Student: The target is a DNA-binding protein.

Target sequence: MQAQTEDPELFHSLRDTLKPMNTTKDVAGIGIAEGTLAYWRSTGIGPKFVKVGRTVLYPRETLIAYFRDHVYQSTSEVTNSCPEV

Starting minibinder: SEFLREFIEMIDLVAEEADIEEEEYRQFLRYIGELVRREAGELTPRQRRAARRFLRFLRENRFFFRPEYSREERERLRSEFVRLRMELMEAIQ

Computed backbone of the complex, before any changes:
Amino acid sequence: MQAQTEDPELFHSLRDTLKPMNTTKDVAGIGIAEGTLAYWRSTGIGPKFVKVGRTVLYPRETLIAYFRDHVYQSTSEVTNSCPEV
Amino acid sequence: SEFLREFIEMIDLVAEEADIEEEEYRQFLRYIGELVRREAGELTPRQRRAARRFLRFLRENRFFFRPEYSREERERLRSEFVRLRMELMEAIQ
């Protein structure tokens, strides 16, 4: 059962919370620690991002796409909270 | 108008970077241009014009400092950046 993982309100709320381009602090504000984001960038397993010098920006659409893919994994109990890596 | 404030904030963050690779700059401008196109319907004609003028400046003058730019050229570009930023701020009002 997919349950309600496709809940439009969940992703509409997230979309409304996110800026068009989000800093690591912005993303930390929705619950993903900056250290986790740094680890994901170094390993290539997280949402796609734009890096300009030391500034890292996450487009809202890449964050939403990432969460959709990994919410299914989390709800299916295949991987816990974060990917095993 | 919230989009434009966030747009300016992103530009300010990038403007403070000393070492920007050319591909990083091109990718940043690509995403910013996409955002302005997506939000164009939410902007007034004055706001769209100010945002497009700012984007043209960034594309033509390379925000990151090239080794061949003199100090005077960098200061001239900074002054124009400030002027365009002010125009966009006023368009938000």

All structures and binding effects here are predictions from scoring modelled interfaces, with nothing measured.

What happens with glutamate in place of Ile20, in a binder loop, and alanine in place of Glu24, in helix 2?

Tutor: This mutant scores below the starting design, which remains the parent sequence. The loop gains a negative charge and the helix loses one, but neither design can be placed reliably on the target, so contacts cannot explain the drop.

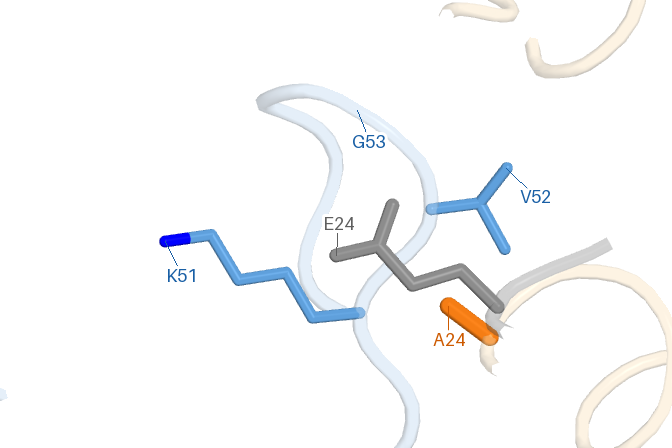
Alanine in place of Glu24, with target Lys51, Val52 and Gly53; old side chains are gray, new ones orange and target residues blue. In every panel, a dashed line is a polar contact in that particular model; some don't hold up in repeat predictions, and the text doesn't count them.

Student: And valine in place of the binder's Glu6, in helix 1, with phenylalanine in place of Leu35, in helix 2?

Tutor: Predicted binding is weaker. Both mutations add nonpolar surface, yet the binder still finds no definite position.

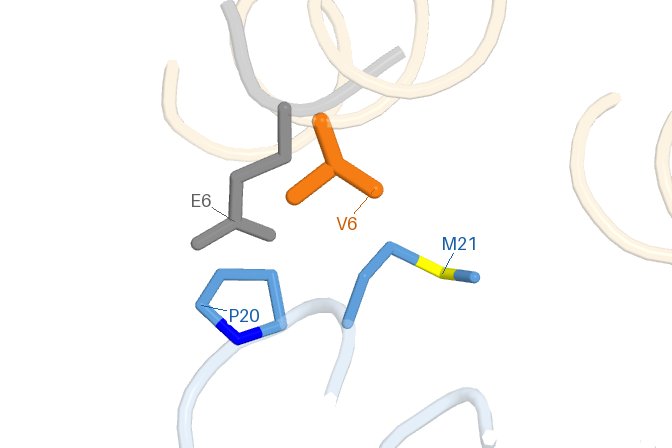
Valine in place of Glu6, with target Pro20 and Met21 and the old binder overlaid on the new pose.

Student: What about alanine in place of both Leu13 and Arg38, in the binder's first and second helices?

Tutor: It scores below the parent sequence. A hydrophobic side chain and a positive charge are gone, but with the docking unresolved, their partners are unknown.

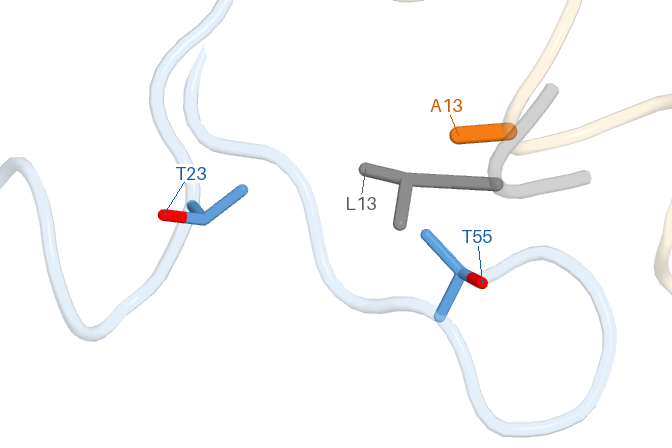
Alanine in place of Leu13, with target Thr23 and Thr55.

Student: Tyrosine in place of binder Glu6, and leucine in place of Phe28 in helix 2?

Tutor: That pair weakens predicted binding. One helix gains an aromatic ring and the other loses one, again without a dependable interface to interpret.

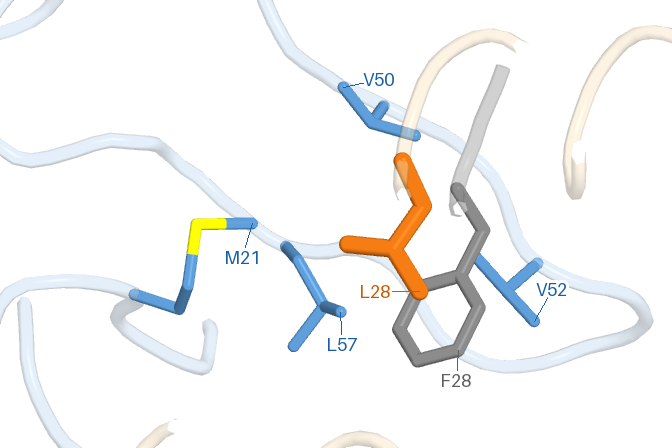
Leucine in place of Phe28, with target Met21, Val50, Val52 and Leu57.

Student: How about valine in place of Tyr31 and glutamine in place of Leu35, a turn apart on binder helix 2?

Tutor: This mutant scores far above the start and becomes the parent sequence. The binder now has a well-defined position. Its Val31 rests against target Met21 and Pro59, while its Gln35 lies against target Pro20 and Glu61, hydrogen-bonding to the proline's backbone and to the glutamate. A compact nonpolar group probably suits the first patch, and an amide offers bonds that leucine cannot make. The mutations arrive together, so neither gets sole credit.

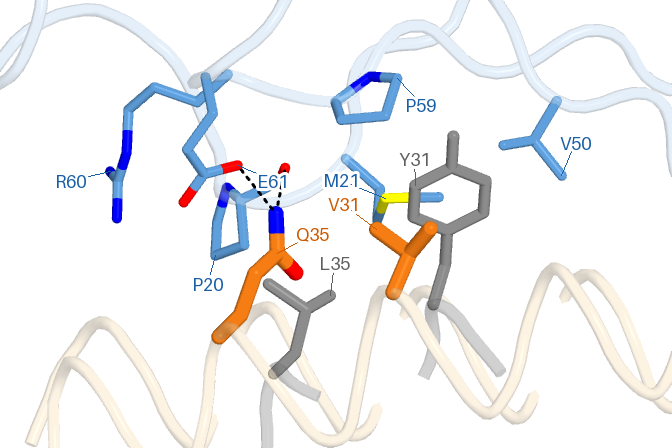
Valine in place of Tyr31 and glutamine in place of Leu35, with target Pro20, Met21, Pro59 and Glu61.

Student: What do tryptophan in place of Met10 and leucine in place of Val14 do in binder helix 1?

Tutor: They make predicted binding much weaker. In the parent sequence, Met10 touches target Met21 and Leu57, and Val14 touches target Val52. The mutant no longer docks convincingly. Both replacements are larger, so they may crowd this hydrophobic surface.

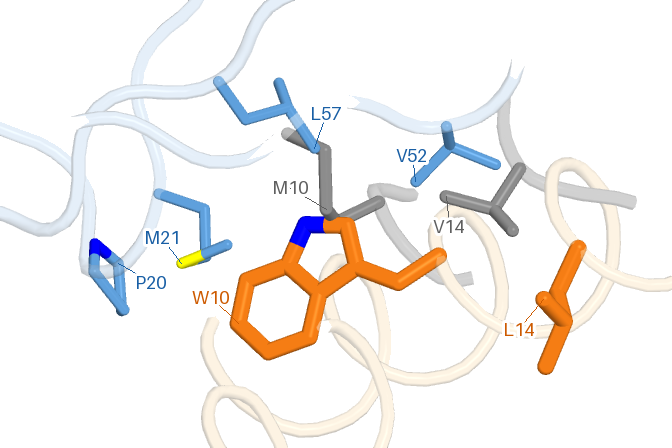
Tryptophan in place of Met10 and leucine in place of Val14, with target Pro20, Met21, Val52 and Leu57.

Student: And tryptophan in place of Phe3, early in binder helix 1, with glutamine in place of Ile20?

Tutor: The mutant scores below the parent sequence. Binder position 3 still meets target Pro20, position 20 still meets target Val52, and binder Glu39 gains a salt bridge to target Arg15. The contacts leave the decline unexplained, though polar glutamine may be a poorer partner for valine.

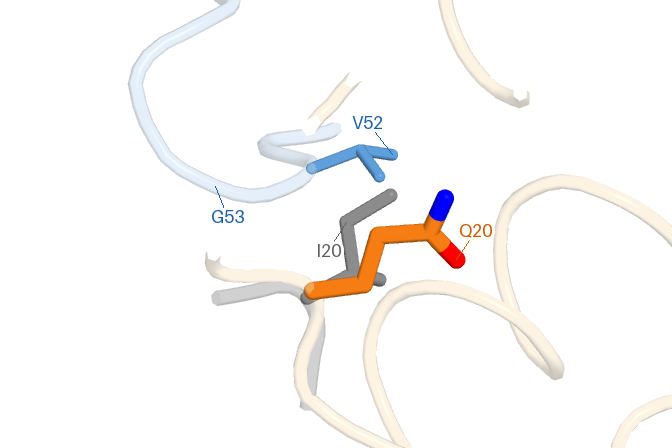
Glutamine in place of Ile20, with target Val52 and Gly53.

Student: Suppose the binder has glutamine in place of Leu13 and leucine in place of Val14?

Tutor: Predicted binding is far weaker. Leu13 grazes target Thr55 and Leu57, whereas glutamine grazes only Thr55; Leu14 keeps the contact with target Val52. Elsewhere, binder Glu6 gains a salt bridge to target Lys19 but leaves Pro20, and binder Glu17 settles against target Gly53 and Arg54. Binder Ile20 and Phe28 lose hold of target Val52 and Met21, respectively, suggesting a shift that costs hydrophobic packing.

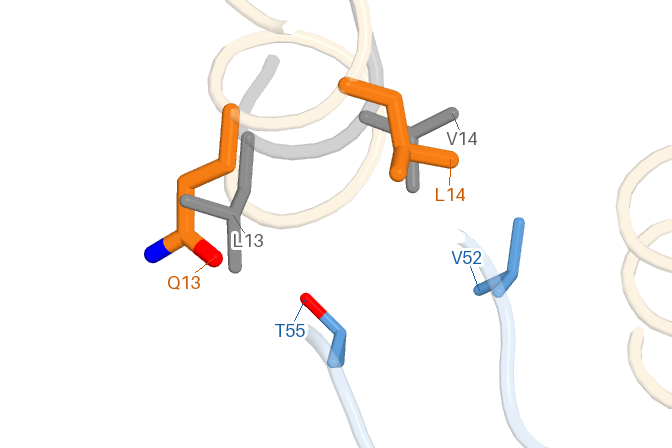
Glutamine in place of Leu13 and leucine in place of Val14, with target Val52 and Thr55 and the old binder overlaid on the new pose.

Student: What about lysine in place of Asp19, in the binder's loop, and histidine in place of Phe28?

Tutor: It scores far below the parent sequence, with no reliable placement. Asp19 only brushes target Gly53, but Phe28 sits against target Met21, Val52 and Leu57. A smaller, more polar ring plausibly covers that patch poorly, although the charge reversal could also matter.

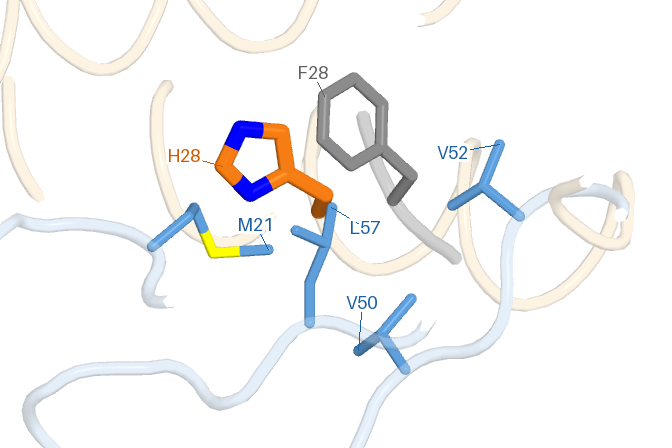
Histidine in place of Phe28, overlaid on the earlier pose, with target Met21, Val50, Val52 and Leu57.

Student: Aspartate in place of the binder's Glu24, and leucine in place of its Val31?

Tutor: Computed binding is much weaker, and the docking becomes uncertain. Glu24 normally lies along target Lys51 and Val52, forming a salt bridge to the lysine and a hydrogen bond to the Gly53 backbone. Aspartate keeps the charge but may lack the reach, while leucine may be too large beside target Met21 and Pro59.

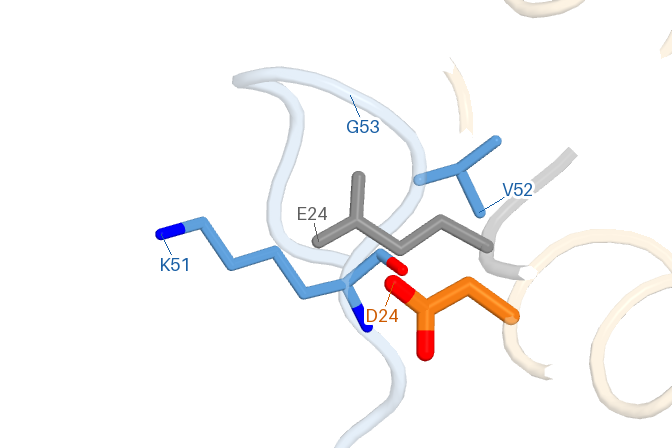
Aspartate in place of Glu24, with target Lys51, Val52 and Gly53.

Student: How does the binder fare with methionine in place of Glu6 and tryptophan in place of Glu17, in the loop?

Tutor: It scores far below the parent sequence and has no settled position. Before the mutations, Glu6 leans on target Lys19 and Pro20, and Glu17 hydrogen-bonds to target Thr55 and the Arg54 backbone. Tryptophan cannot accept hydrogen bonds as a carboxylate does, which may account for part of the loss.

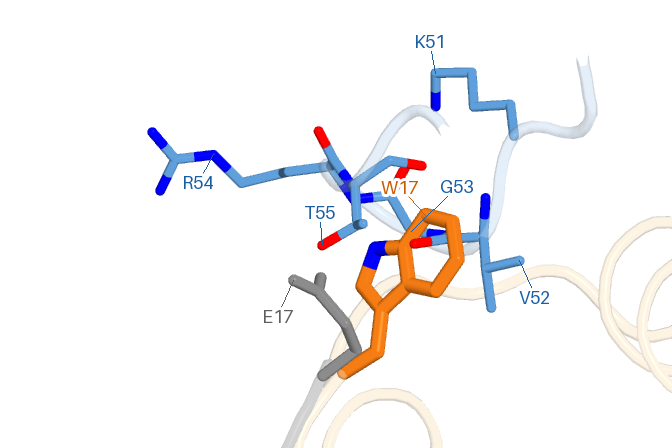
Tryptophan in place of Glu17, overlaid on the earlier pose, with target Gly53, Arg54 and Thr55.

Student: And arginine in place of Glu2, in binder helix 1, with alanine in place of Ile32, in helix 2?

Tutor: Predicted binding is stronger, and both mutations join the parent sequence. Glu2 has no consistent partner, whereas Arg2 hydrogen-bonds to the backbone of target Asp16. Ala32 only skims target Met21, which Ile32 presses against. Arginine's long reach as a donor may help, or alanine may ease the fit; their effects are not separated.

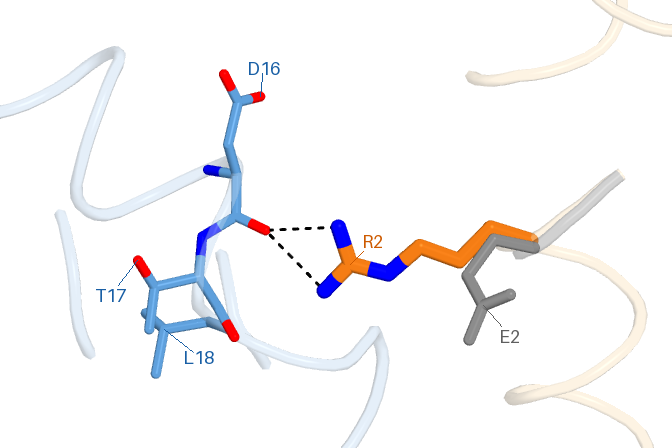
Arginine in place of Glu2, with target Asp16, Thr17 and Leu18.

Student: What of glycine in place of Glu34, in binder helix 2, and arginine in place of Ser79, in helix 4?

Tutor: The mutant scores about level with the parent sequence, which is kept. Neither position steadily engages the target before or after.

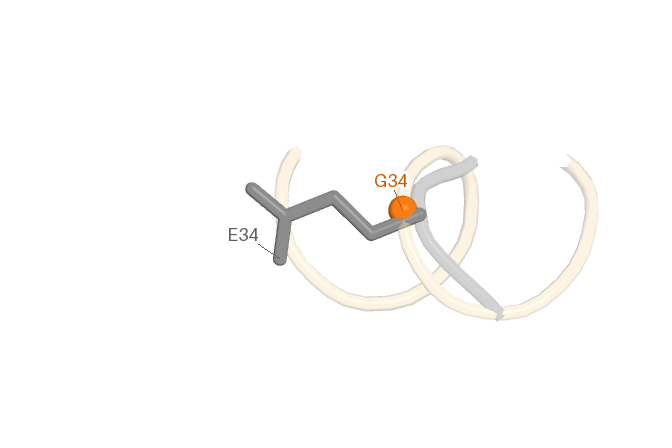
Glycine in place of Glu34, with no target residue near enough to draw.

Student: Phenylalanine in place of binder Ile20, with tryptophan in place of Glu24?

Tutor: Predicted binding becomes far weaker, and no clear docking remains. Both original residues touch target Val52, where large rings may not fit. Tryptophan also cannot reproduce the glutamate's salt bridge to target Lys51.

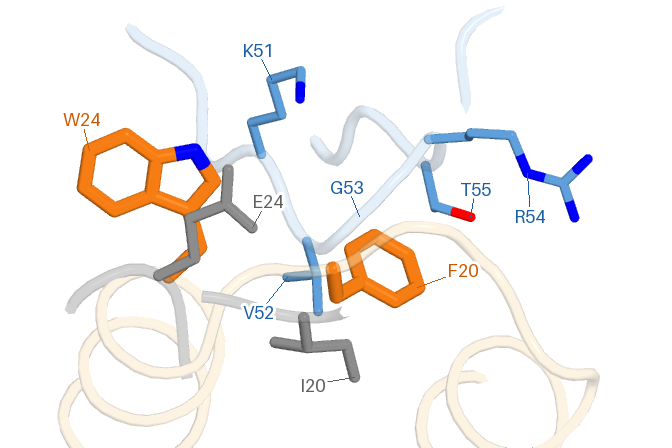
Phenylalanine in place of Ile20 and tryptophan in place of Glu24, overlaid on the earlier pose, with target Lys51 through Thr55.

Student: What about tryptophan in place of Glu6 and isoleucine in place of Val14 on the binder?

Tutor: That scores below the parent sequence. Trp6 adds target Leu18 to the existing Lys19 and Pro20 contacts, and Ile14 stays on target Val52. However, binder Arg2 loses its hydrogen bond to target Asp16, so the added bulk may disturb the neighboring fit.

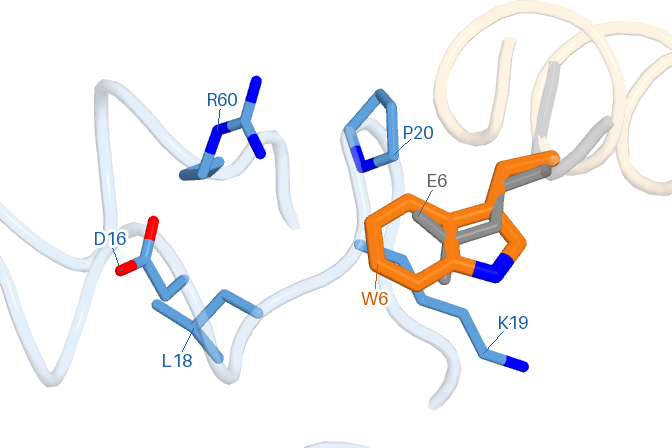
Tryptophan in place of Glu6, with target Asp16, Leu18, Lys19 and Pro20.

Student: And glycine in place of Glu34 paired with arginine in place of Glu75, in binder helix 4?

Tutor: Predicted binding is essentially unchanged, and the parent sequence stays. Old and new residues alike make no lasting target contact, which probably explains the tolerance.

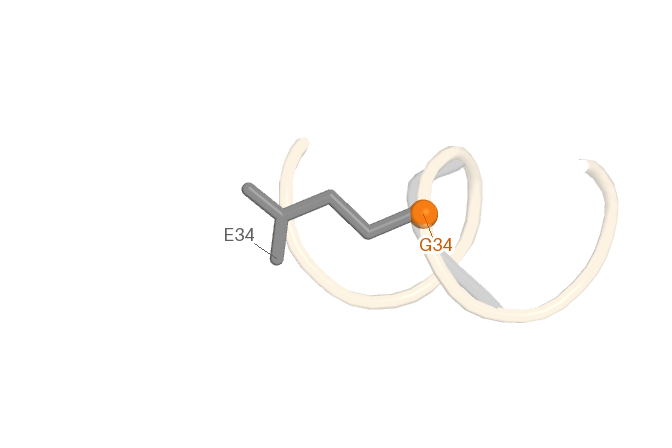
Glycine in place of Glu34, with the target too distant to be drawn.

Student: How about tryptophan in place of Gln35 and leucine in place of Phe65, in a later binder loop?

Tutor: This mutant scores far below the parent sequence. Trp35 lies against target Pro20 and Met21 but lacks glutamine's hydrogen bonds to the Pro20 backbone and Glu61. Binder position 65 has no regular target partner either way, so the lost bonds are the likelier cause, though an effect on the binder's fold is possible.

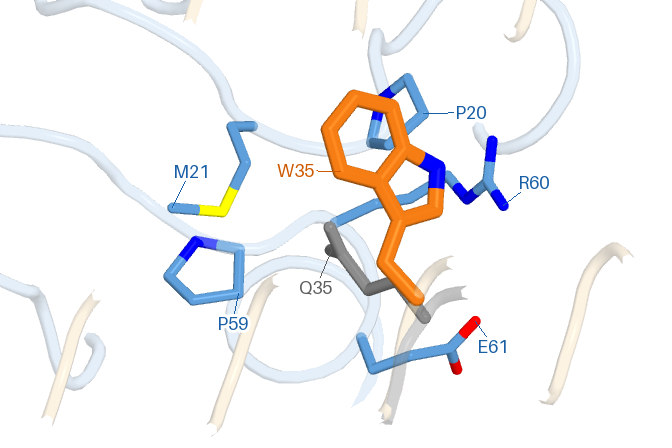
Tryptophan in place of Gln35, with target Pro20, Met21 and Glu61.

Student: What happens with alanine in place of the binder's Met10 and valine in place of its Ile20?

Tutor: Predicted binding is stronger, and both mutations are kept. Ala10 still touches target Met21, and Val20 still touches target Val52. Binder Glu9 gains a salt bridge to target Lys19, while binder Leu13 comes away from target Thr55. Together, the smaller side chains may let the surfaces settle more comfortably.

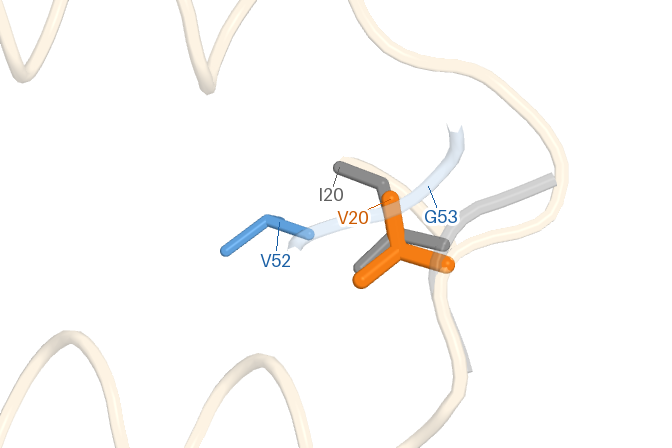
Valine in place of Ile20, with target Val52 and Gly53.

Student: Which design is best overall?

Tutor: That mutant, which scores far above the start and has a confidently modelled interface. It carries Arg2, Ala10, Val20, Val31, Ala32 and Gln35.

Final sequence: SRFLREFIEAIDLVAEEADVEEEEYRQFLRVAGEQVRREAGELTPRQRRAARRFLRFLRENRFFFRPEYSREERERLRSEFVRLRMELMEAIQ

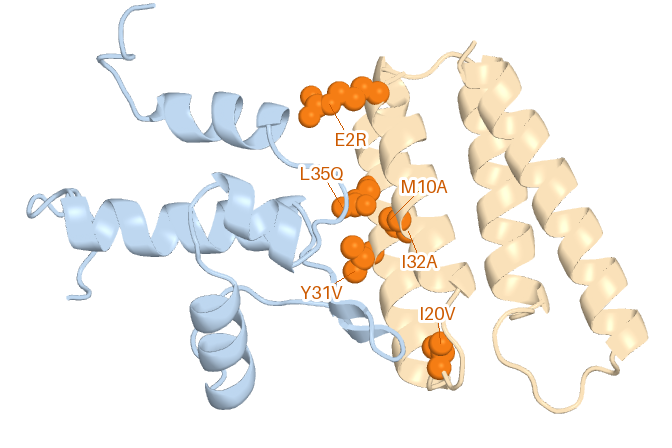
The whole final complex, with the target pale blue, the binder pale orange and side chains that differ from the start as orange spheres.

Student: So what does this target want from a binder?

Tutor: The predictions favor closely fitted nonpolar side chains over target Met21, Val50, Val52, Leu57 and Pro59. The binder supplies the ring of Phe28 amid compact Ala10, Val14, Val20 and Val31, while its Phe3 covers target Pro20.

Around that center, they favor polar groups with suitable reach. Binder Gln35 bonds to target Pro20 and Glu61, binder Glu24 to target Lys51 and Gly53, binder Glu17 to target Arg54 and Thr55, and binder Arg2 to target Asp16, often through the target's backbone. Binder Glu9, Arg38 and Glu39 form salt bridges with target Lys19, Glu61 and Arg60, respectively.

Because the mutations come in pairs, rules for single positions are inferences. Still, the predictions argue against enlarging binder positions 10, 14, 20 and 31, making 20 or 28 polar, shortening Glu24, or trading Glu6, Glu17, Glu24 or Gln35 for hydrophobic side chains.